# Antibody recognition of a PRC-barrel domain

The target is a PRC-barrel domain-containing protein from Halobacteriales: MVAQFTDRHLGKRVVDHNGVEVGTVDDVRNGDLYVKVGPDADSETLSELHWDGTVNKEVHRLPDQYVSDITDTTVRITI

The starting antibody Fv, numbered sequentially along each chain, is: VH: EVKLEESGGGLVQPGGSMKLSCVASRFPFSDSTMNWVRQSPEKGLEWVAQILYKYLGYATHYAESVKGRFTISRDDSKSSVYLQMNNLRAEDTGIYYCTGGSFTNWGQGTLVTVSA VL: DIVMTQAAPSVPVTPGESVSISCRSSKSLLDSEGSTNLYWFLQRPGQSPQLLIYRASIRYSGVPDRFSGSGSGTAFTLRISRVEAEDVGVYYCMQDLEDPYTFGAGTKLELK

The two are predicted to dock like this:
């Protein structure tokens, strides 16, 4: 549900299906999560998210179709 | 409480060199892309240069009008960004701002005057 | 280069009234991620620019709700309801879709 993306998710770690950190939730606007890329982000994961094509950007929209689970501290993605 | 503070501006002759500095405090500098933007009556606000942060390889980008003459750099241990300006021209005259955090924070600006 | 056009160099206003400030881009500012790469800044007399609106319509933290942004594609509007004396200054739009990042020429808001 789109309504589950509220500002309570600010600051959560965004992790891939193996638990490897991609970044952190930097902003939540209009039900969308925006992720700032972090130090451990895997280049293949960034490519699958299409975040490697905008080299000047540090914050990217995370489409809700990629979100598989949200805990108190993390947002897990399917990739 | 966030503060970006530019320094190093002044009067310089055409063809001269100058280095601007910007020191950040209470700002997540090492995780922020930094930009220099200048302002003049003739051209208004004009983006000059950008340096990305560590995880984006400290990549640099420049306005065409300054390529080859200006160099942006940063020192994360000092929370500082720099603009080395060489072969200065009259059209480089203006107030130079450093700005970061996706243009959310701006310094007060430092005046650069290039005049014979 | 993307050209940002603010057709009105100034807009007079009576305090308490509402005004709109327009900006056009020479190219759509919608990126491949679905975000619109349009900013609004206010520069008050003697001050540096300050961010008001990003992503065309999102107010930056601490900006009063009488400021609102709208528009998509190539046409954008900043609306200021119930204008106050502190709103006087020059309003700029900017795009960061592609380098070079470019600004409009500014629209000065003046009290009449």

All structures and changes in binding described here are computed predictions, not measurements.

1. The first candidate combines heavy-chain Y53F in CDR-H2 with light-chain S35D in CDR-L1, and is predicted to be a worse binder than the starting design, which remains the reference. One mutation removes a hydroxyl and the other adds a negative charge. Neither antibody has a reliable pose on the target, so contacts cannot explain the decline.

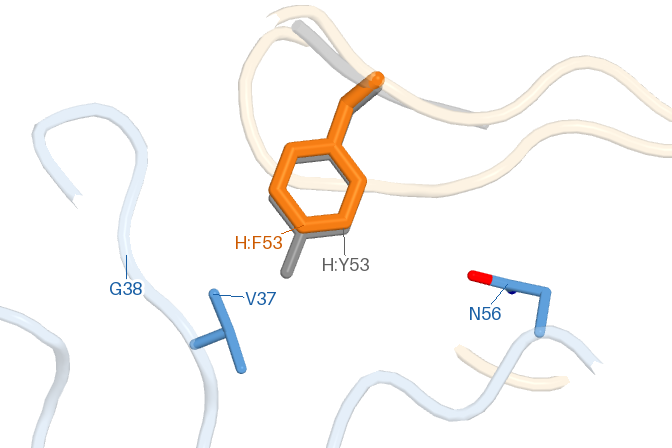
Heavy-chain Y53F near target V37, G38 and N56, with the old binder laid onto the new pose, the old side chain gray, the new one orange and target residues blue. Each close-up shows one of several predicted models, with close polar atoms joined by dashes; the description keeps to bonds found in a majority of the models.

2. Following heavy-chain Y55R in CDR-H2, predicted binding is reduced, and the reference stays. A flexible cation replaces an aromatic ring, but the pose is still too uncertain to reveal a cause.

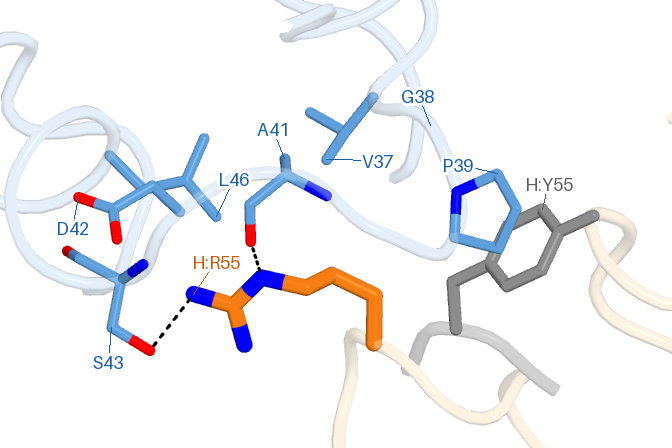
Heavy-chain Y55R with target V37, G38, P39 and their neighbors.

3. Light-chain S35D on its own looks, in the prediction, like a worse binder than the reference and is dropped. Aspartate is thus unfavorable here even without the heavy-chain mutation, although there is again no dependable pose to show why.

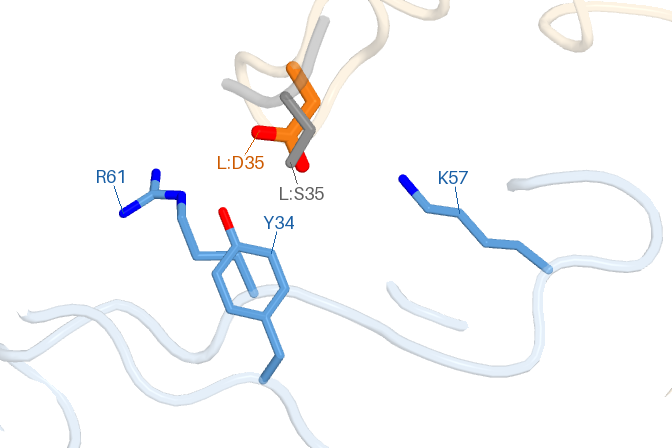
Light-chain S35D with target Y34, K57 and R61.

4. Light-chain I58S in CDR-L2 is predicted to help binding, and this candidate becomes the reference. A credible pose now emerges, with the serine resting against target R29. A small polar residue may suit that charged neighbor better than a branched hydrocarbon, though the earlier pose is too uncertain for comparison.

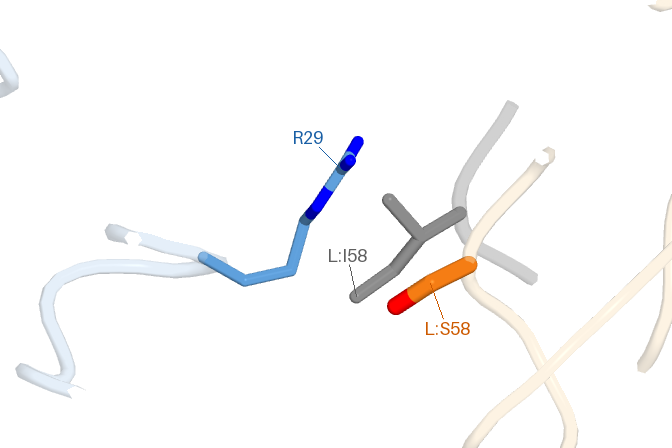
Light-chain I58S with target R29.

5. The candidate carrying heavy-chain Y55A and light-chain S32N, in CDR-L1, is modelled as a better binder and becomes the reference. The tyrosine lies against target G38 and P39, whereas alanine touches only P39. Neither light-chain residue makes a lasting contact. Elsewhere, heavy-chain Q50 and H61 gain hydrogen bonds to target N56, and heavy-chain Y53 packs against target V37. Removing the ring may let CDR-H2 settle closer, but the two mutations are not tested separately.

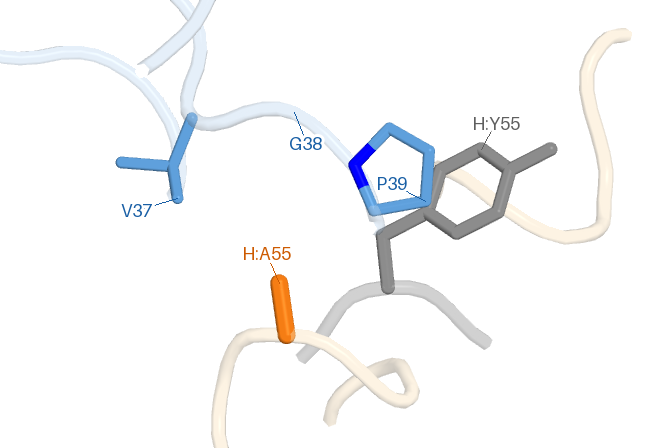
Heavy-chain Y55A with target V37, G38 and P39.

6. After light-chain S35E together with light-chain Y101R in CDR-L3, computed binding is reduced, so the reference stands. Glutamate packs against and hydrogen-bonds to target Y34, which serine only grazes, and arginine retains the tyrosine's bond to the target N56 backbone. However, heavy-chain D31, L56 and H61 lose contacts with target K36, V37 and N56, respectively. A local gain seems to be outweighed by losses across the interface, for which either mutation could be responsible.

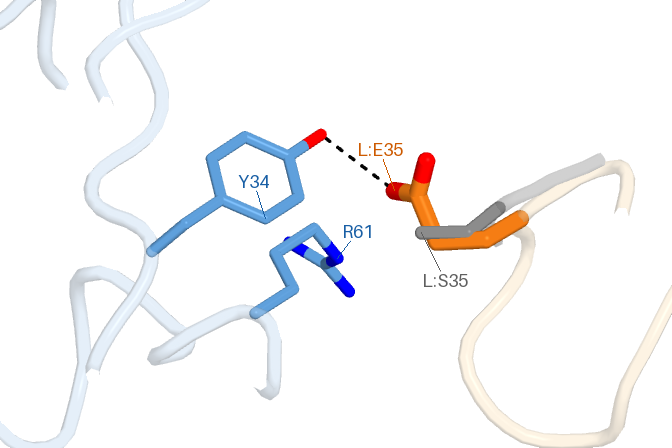
Light-chain S35E with target Y34 and R61.

7. The light-chain E33Y candidate, altered in CDR-L1, looks like a far worse binder in the model and is discarded. The glutamate packs against and hydrogen-bonds to target H60, and also forms hydrogen bonds with target R61 that involve the backbone. With tyrosine, no reliable pose remains. A bulky neutral ring is probably a poor substitute for a carboxylate beside these polar, basic residues.

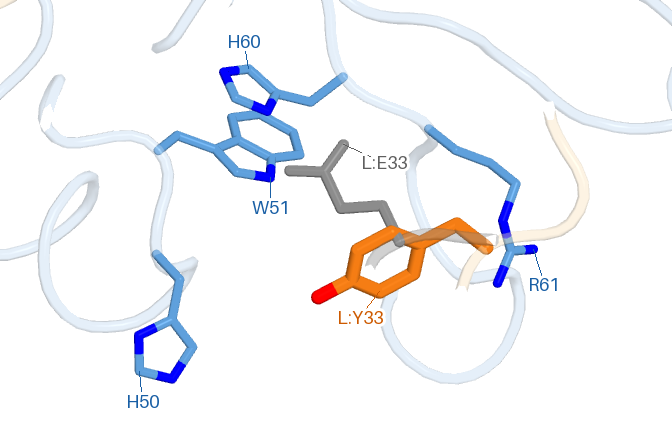
Light-chain E33Y with target H50, W51, H60 and R61.

8. Light-chain D96S in CDR-L3 is predicted to be roughly binding-neutral, and the reference keeps its aspartate. Serine forfeits the salt bridge to target K57, and light-chain N37 loses its hydrogen bond to that lysine. Light-chain E33, however, forms a new salt bridge with it. The exchange suggests that the lysine can be satisfied by more than one acidic partner.

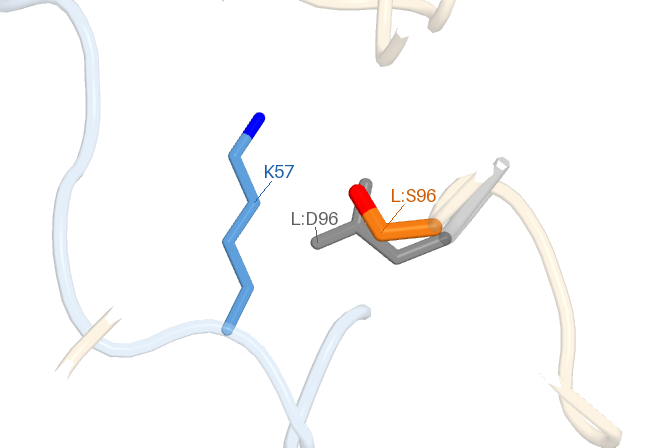
Light-chain D96S with target K57.

9. With heavy-chain L56F in CDR-H2, the candidate is predicted to be a far better binder and becomes the reference. Leucine lies against target V37 and E58, while phenylalanine keeps V37 and reaches L46 in a target helix. The larger ring plausibly covers this hydrophobic patch more fully. Heavy-chain T33 gains packing against target E58, and heavy-chain Y53 against target K36 and P39. These gains appear to outweigh the loss of light-chain Y54's contacts with target D27 and of a backbone hydrogen bond from light-chain E33 to target R61.

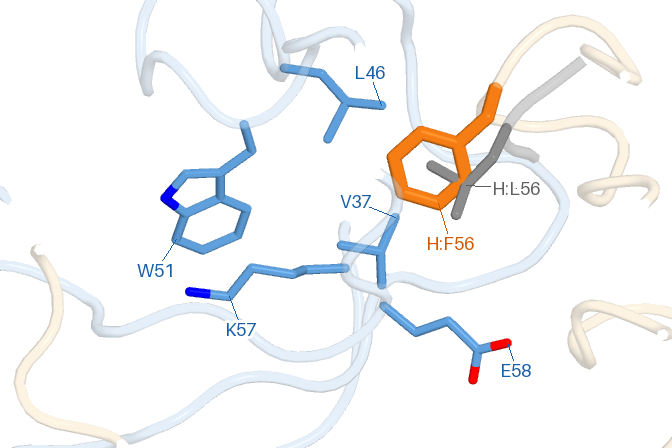
Heavy-chain L56F with target V37, L46, W51, K57 and E58.

10. Following heavy-chain Y53F, this time alone, predicted binding is reduced and the tyrosine is retained. Both rings pack against target V37, P39 and E58. Phenylalanine touches target G38 in place of K36 and lacks the hydrogen bond to the target V37 backbone. The hydroxyl probably matters because it fixes the ring in place and satisfies a backbone polar group.

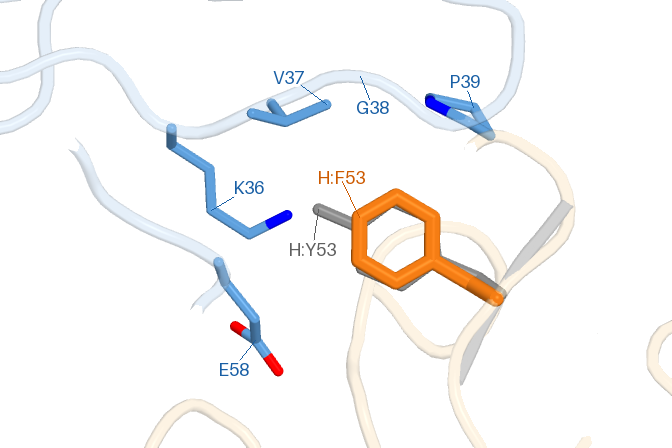
Heavy-chain Y53F with target K36, V37, G38, P39 and E58.

11. Heavy-chain K54W in CDR-H2 looks like a far worse binder by prediction, and the reference is unchanged. Lysine forms a salt bridge with D40 in a target loop, whereas the tryptophan candidate has no trustworthy pose. Loss of the charge pair, added bulk or both may be to blame.

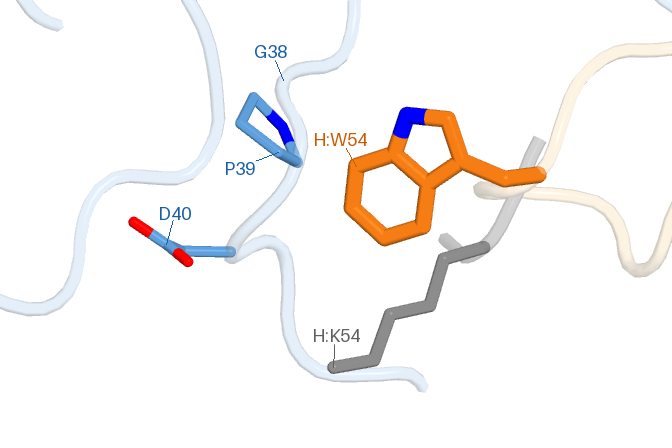
Heavy-chain K54W with target G38, P39 and D40.

12. Light-chain E33H is expected to hinder binding severely and is not kept. In the current reference, the glutamate bridges to target K57 and engages target Y34, H60 and R61. Histidine keeps only a backbone hydrogen bond to R61, and heavy-chain D31 and T33 also lose contacts. New hydrogen bonds from heavy-chain S102 to target E58 and from light-chain Y54 to target D27 do not compensate. Polarity without negative charge appears insufficient here.

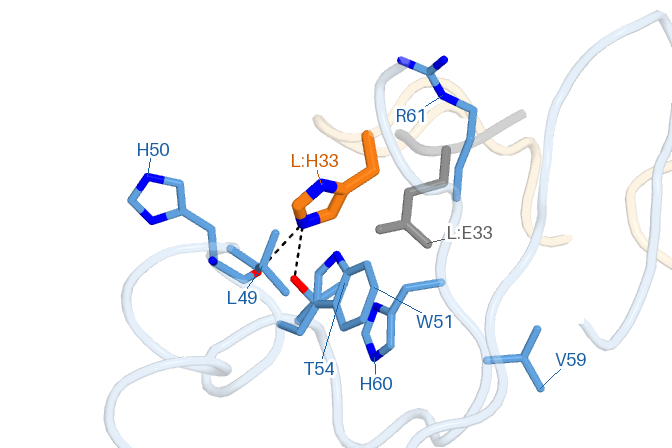
Light-chain E33H with target W51, H60, R61 and their neighbors.

13. The heavy-chain T33H candidate, altered in CDR-H1, is computed to be a better binder and becomes the reference. Histidine gives up threonine's side-chain hydrogen bond to target E58 but keeps the backbone bond and the packing. It also reaches target N56 and hydrogen-bonds to the target K57 backbone. Light-chain D96 now engages N56 too, and heavy-chain D31 replaces Y53 in packing against target K36. A flat, polar ring seems to span this target loop better than a short side chain.

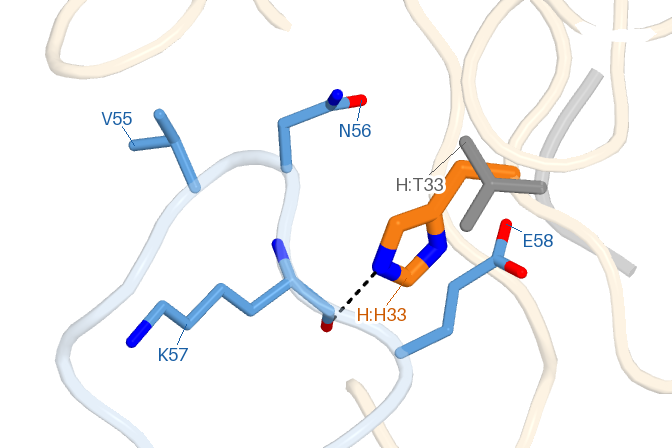
Heavy-chain T33H with target V55, N56, K57 and E58.

14. Following light-chain E33D and Y101L together, modelled binding is sharply reduced, and the reference stands. Aspartate preserves the salt bridge to target K57 and the contacts with R61, but no longer engages Y34 or H60. Leucine loses the tyrosine's packing against target V55 and N56. Heavy-chain D31 and H33 also lose packing, despite some new contacts with target N56 and K57. Both replacements may be too short, but their effects cannot be separated.

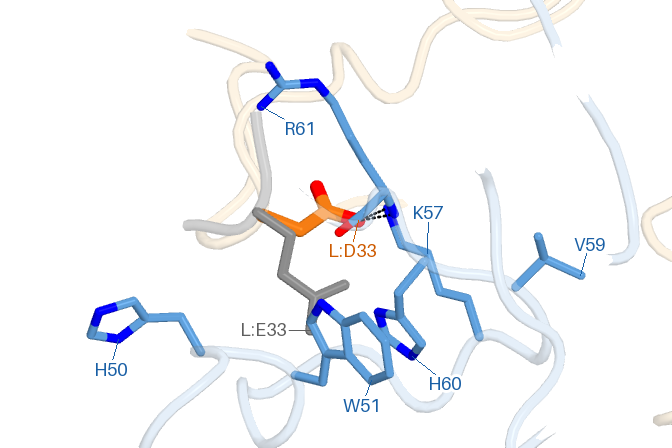
Light-chain E33D near target K57, H60 and R61, with the old binder laid onto the new pose.

15. The candidate with heavy-chain S30F in CDR-H1 and light-chain E33R looks far worse in predicted binding and is set aside. Phenylalanine packs against target P39, which serine scarcely reaches. Arginine only brushes the glutamate's former partners. Target K57 gains bonds to light-chain N37 and D96 but loses those to light-chain D31 and heavy-chain H33. Charge reversal beside target K57 and R61 is the likelier cause, given the other results at this position, though neither mutation is isolated.

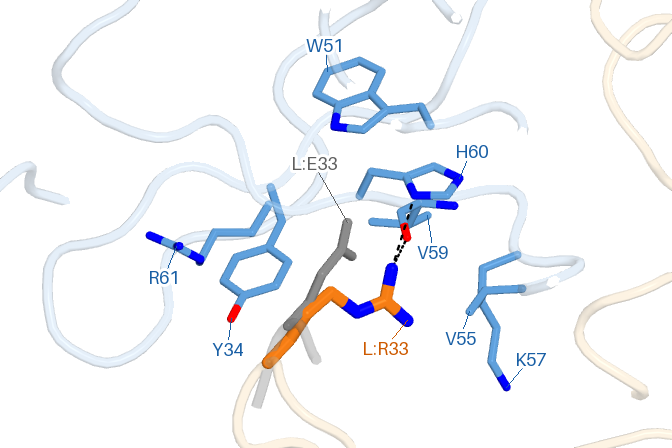
Light-chain E33R with target Y34, K57, H60, R61 and their neighbors.

16. Light-chain E33T is predicted to hinder binding, so glutamate stays. Threonine merely packs against target R61, without the salt bridge or hydrogen bonds. It presumably lacks both the reach and the charge required. The penalty is smaller than with tyrosine or histidine, perhaps because a small residue is easier to accommodate.

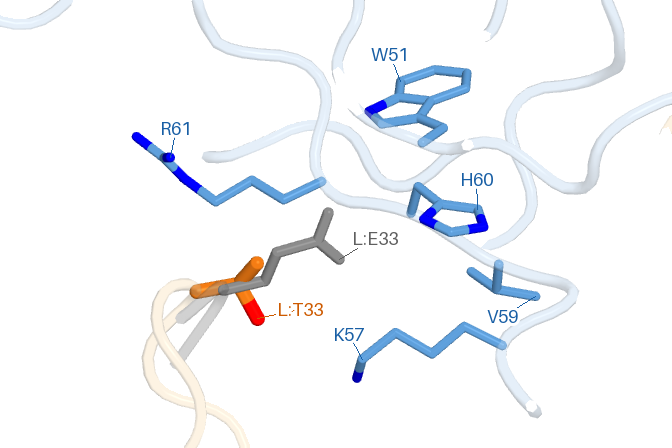
Light-chain E33T with target W51, K57, V59, H60 and R61.

17. The heavy-chain S30G candidate is predicted to bind about as well as the reference, which is retained. Serine and glycine both make only glancing contact with target P39, so this side chain seems to contribute little.

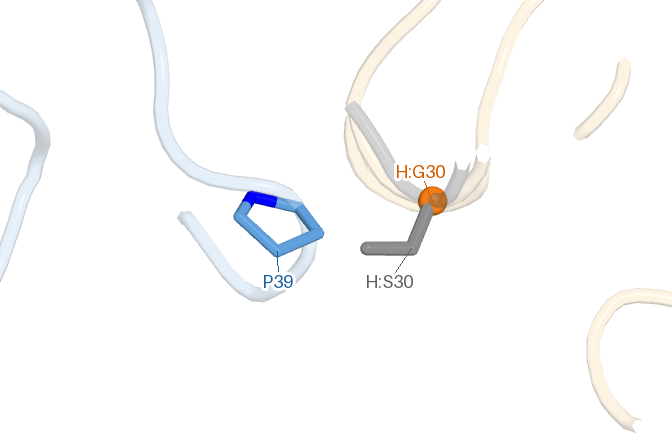
Heavy-chain S30G with target P39.

The best design overall is candidate 13, carrying heavy-chain T33H, Y55A and L56F and light-chain S32N and I58S. It has a confidently modelled interface and is predicted to bind far better than the starting antibody.

Its sequence is: VH: EVKLEESGGGLVQPGGSMKLSCVASRFPFSDSHMNWVRQSPEKGLEWVAQILYKAFGYATHYAESVKGRFTISRDDSKSSVYLQMNNLRAEDTGIYYCTGGSFTNWGQGTLVTVSA VL: DIVMTQAAPSVPVTPGESVSISCRSSKSLLDNEGSTNLYWFLQRPGQSPQLLIYRASSRYSGVPDRFSGSGSGTAFTLRISRVEAEDVGVYYCMQDLEDPYTFGAGTKLELK

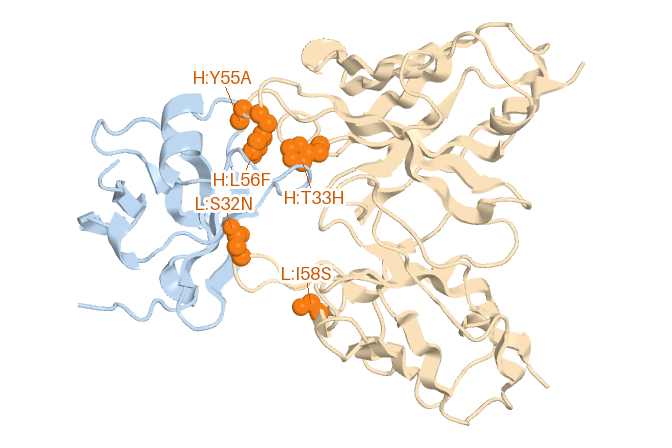
The final complex, with the target pale blue, the binder pale orange and side chains that differ from the start as orange spheres.

The predictions favor a binder that pairs a compact hydrophobic contact with well-placed charges. In the heavy chain, they favor a large nonpolar ring at position 56 against target V37 and L46, a tyrosine at 53 bonding to the target V37 backbone, and a lysine at 54 opposite target D40. Alanine fits at heavy-chain 55 beside target P39, although its benefit is seen only together with light-chain S32N. The target's V55–E58 loop is best met by a polar ring at heavy-chain 33, supported by heavy-chain Q50 and light-chain D96 and Y101.

In the light chain, the predictions favor glutamate at position 33, long and acidic enough to engage target K57, H60 and R61, with light-chain D31 also pairing with K57. They prefer a small polar residue at light-chain 58, while light-chain R55 supplies a salt bridge to target D27. They disfavor replacing light-chain E33, adding an acid at light-chain 35, removing the hydroxyl of heavy-chain Y53, and placing tryptophan at heavy-chain 54 or arginine at heavy-chain 55. A new contact appears worthwhile only when the main anchors of both chains stay in place.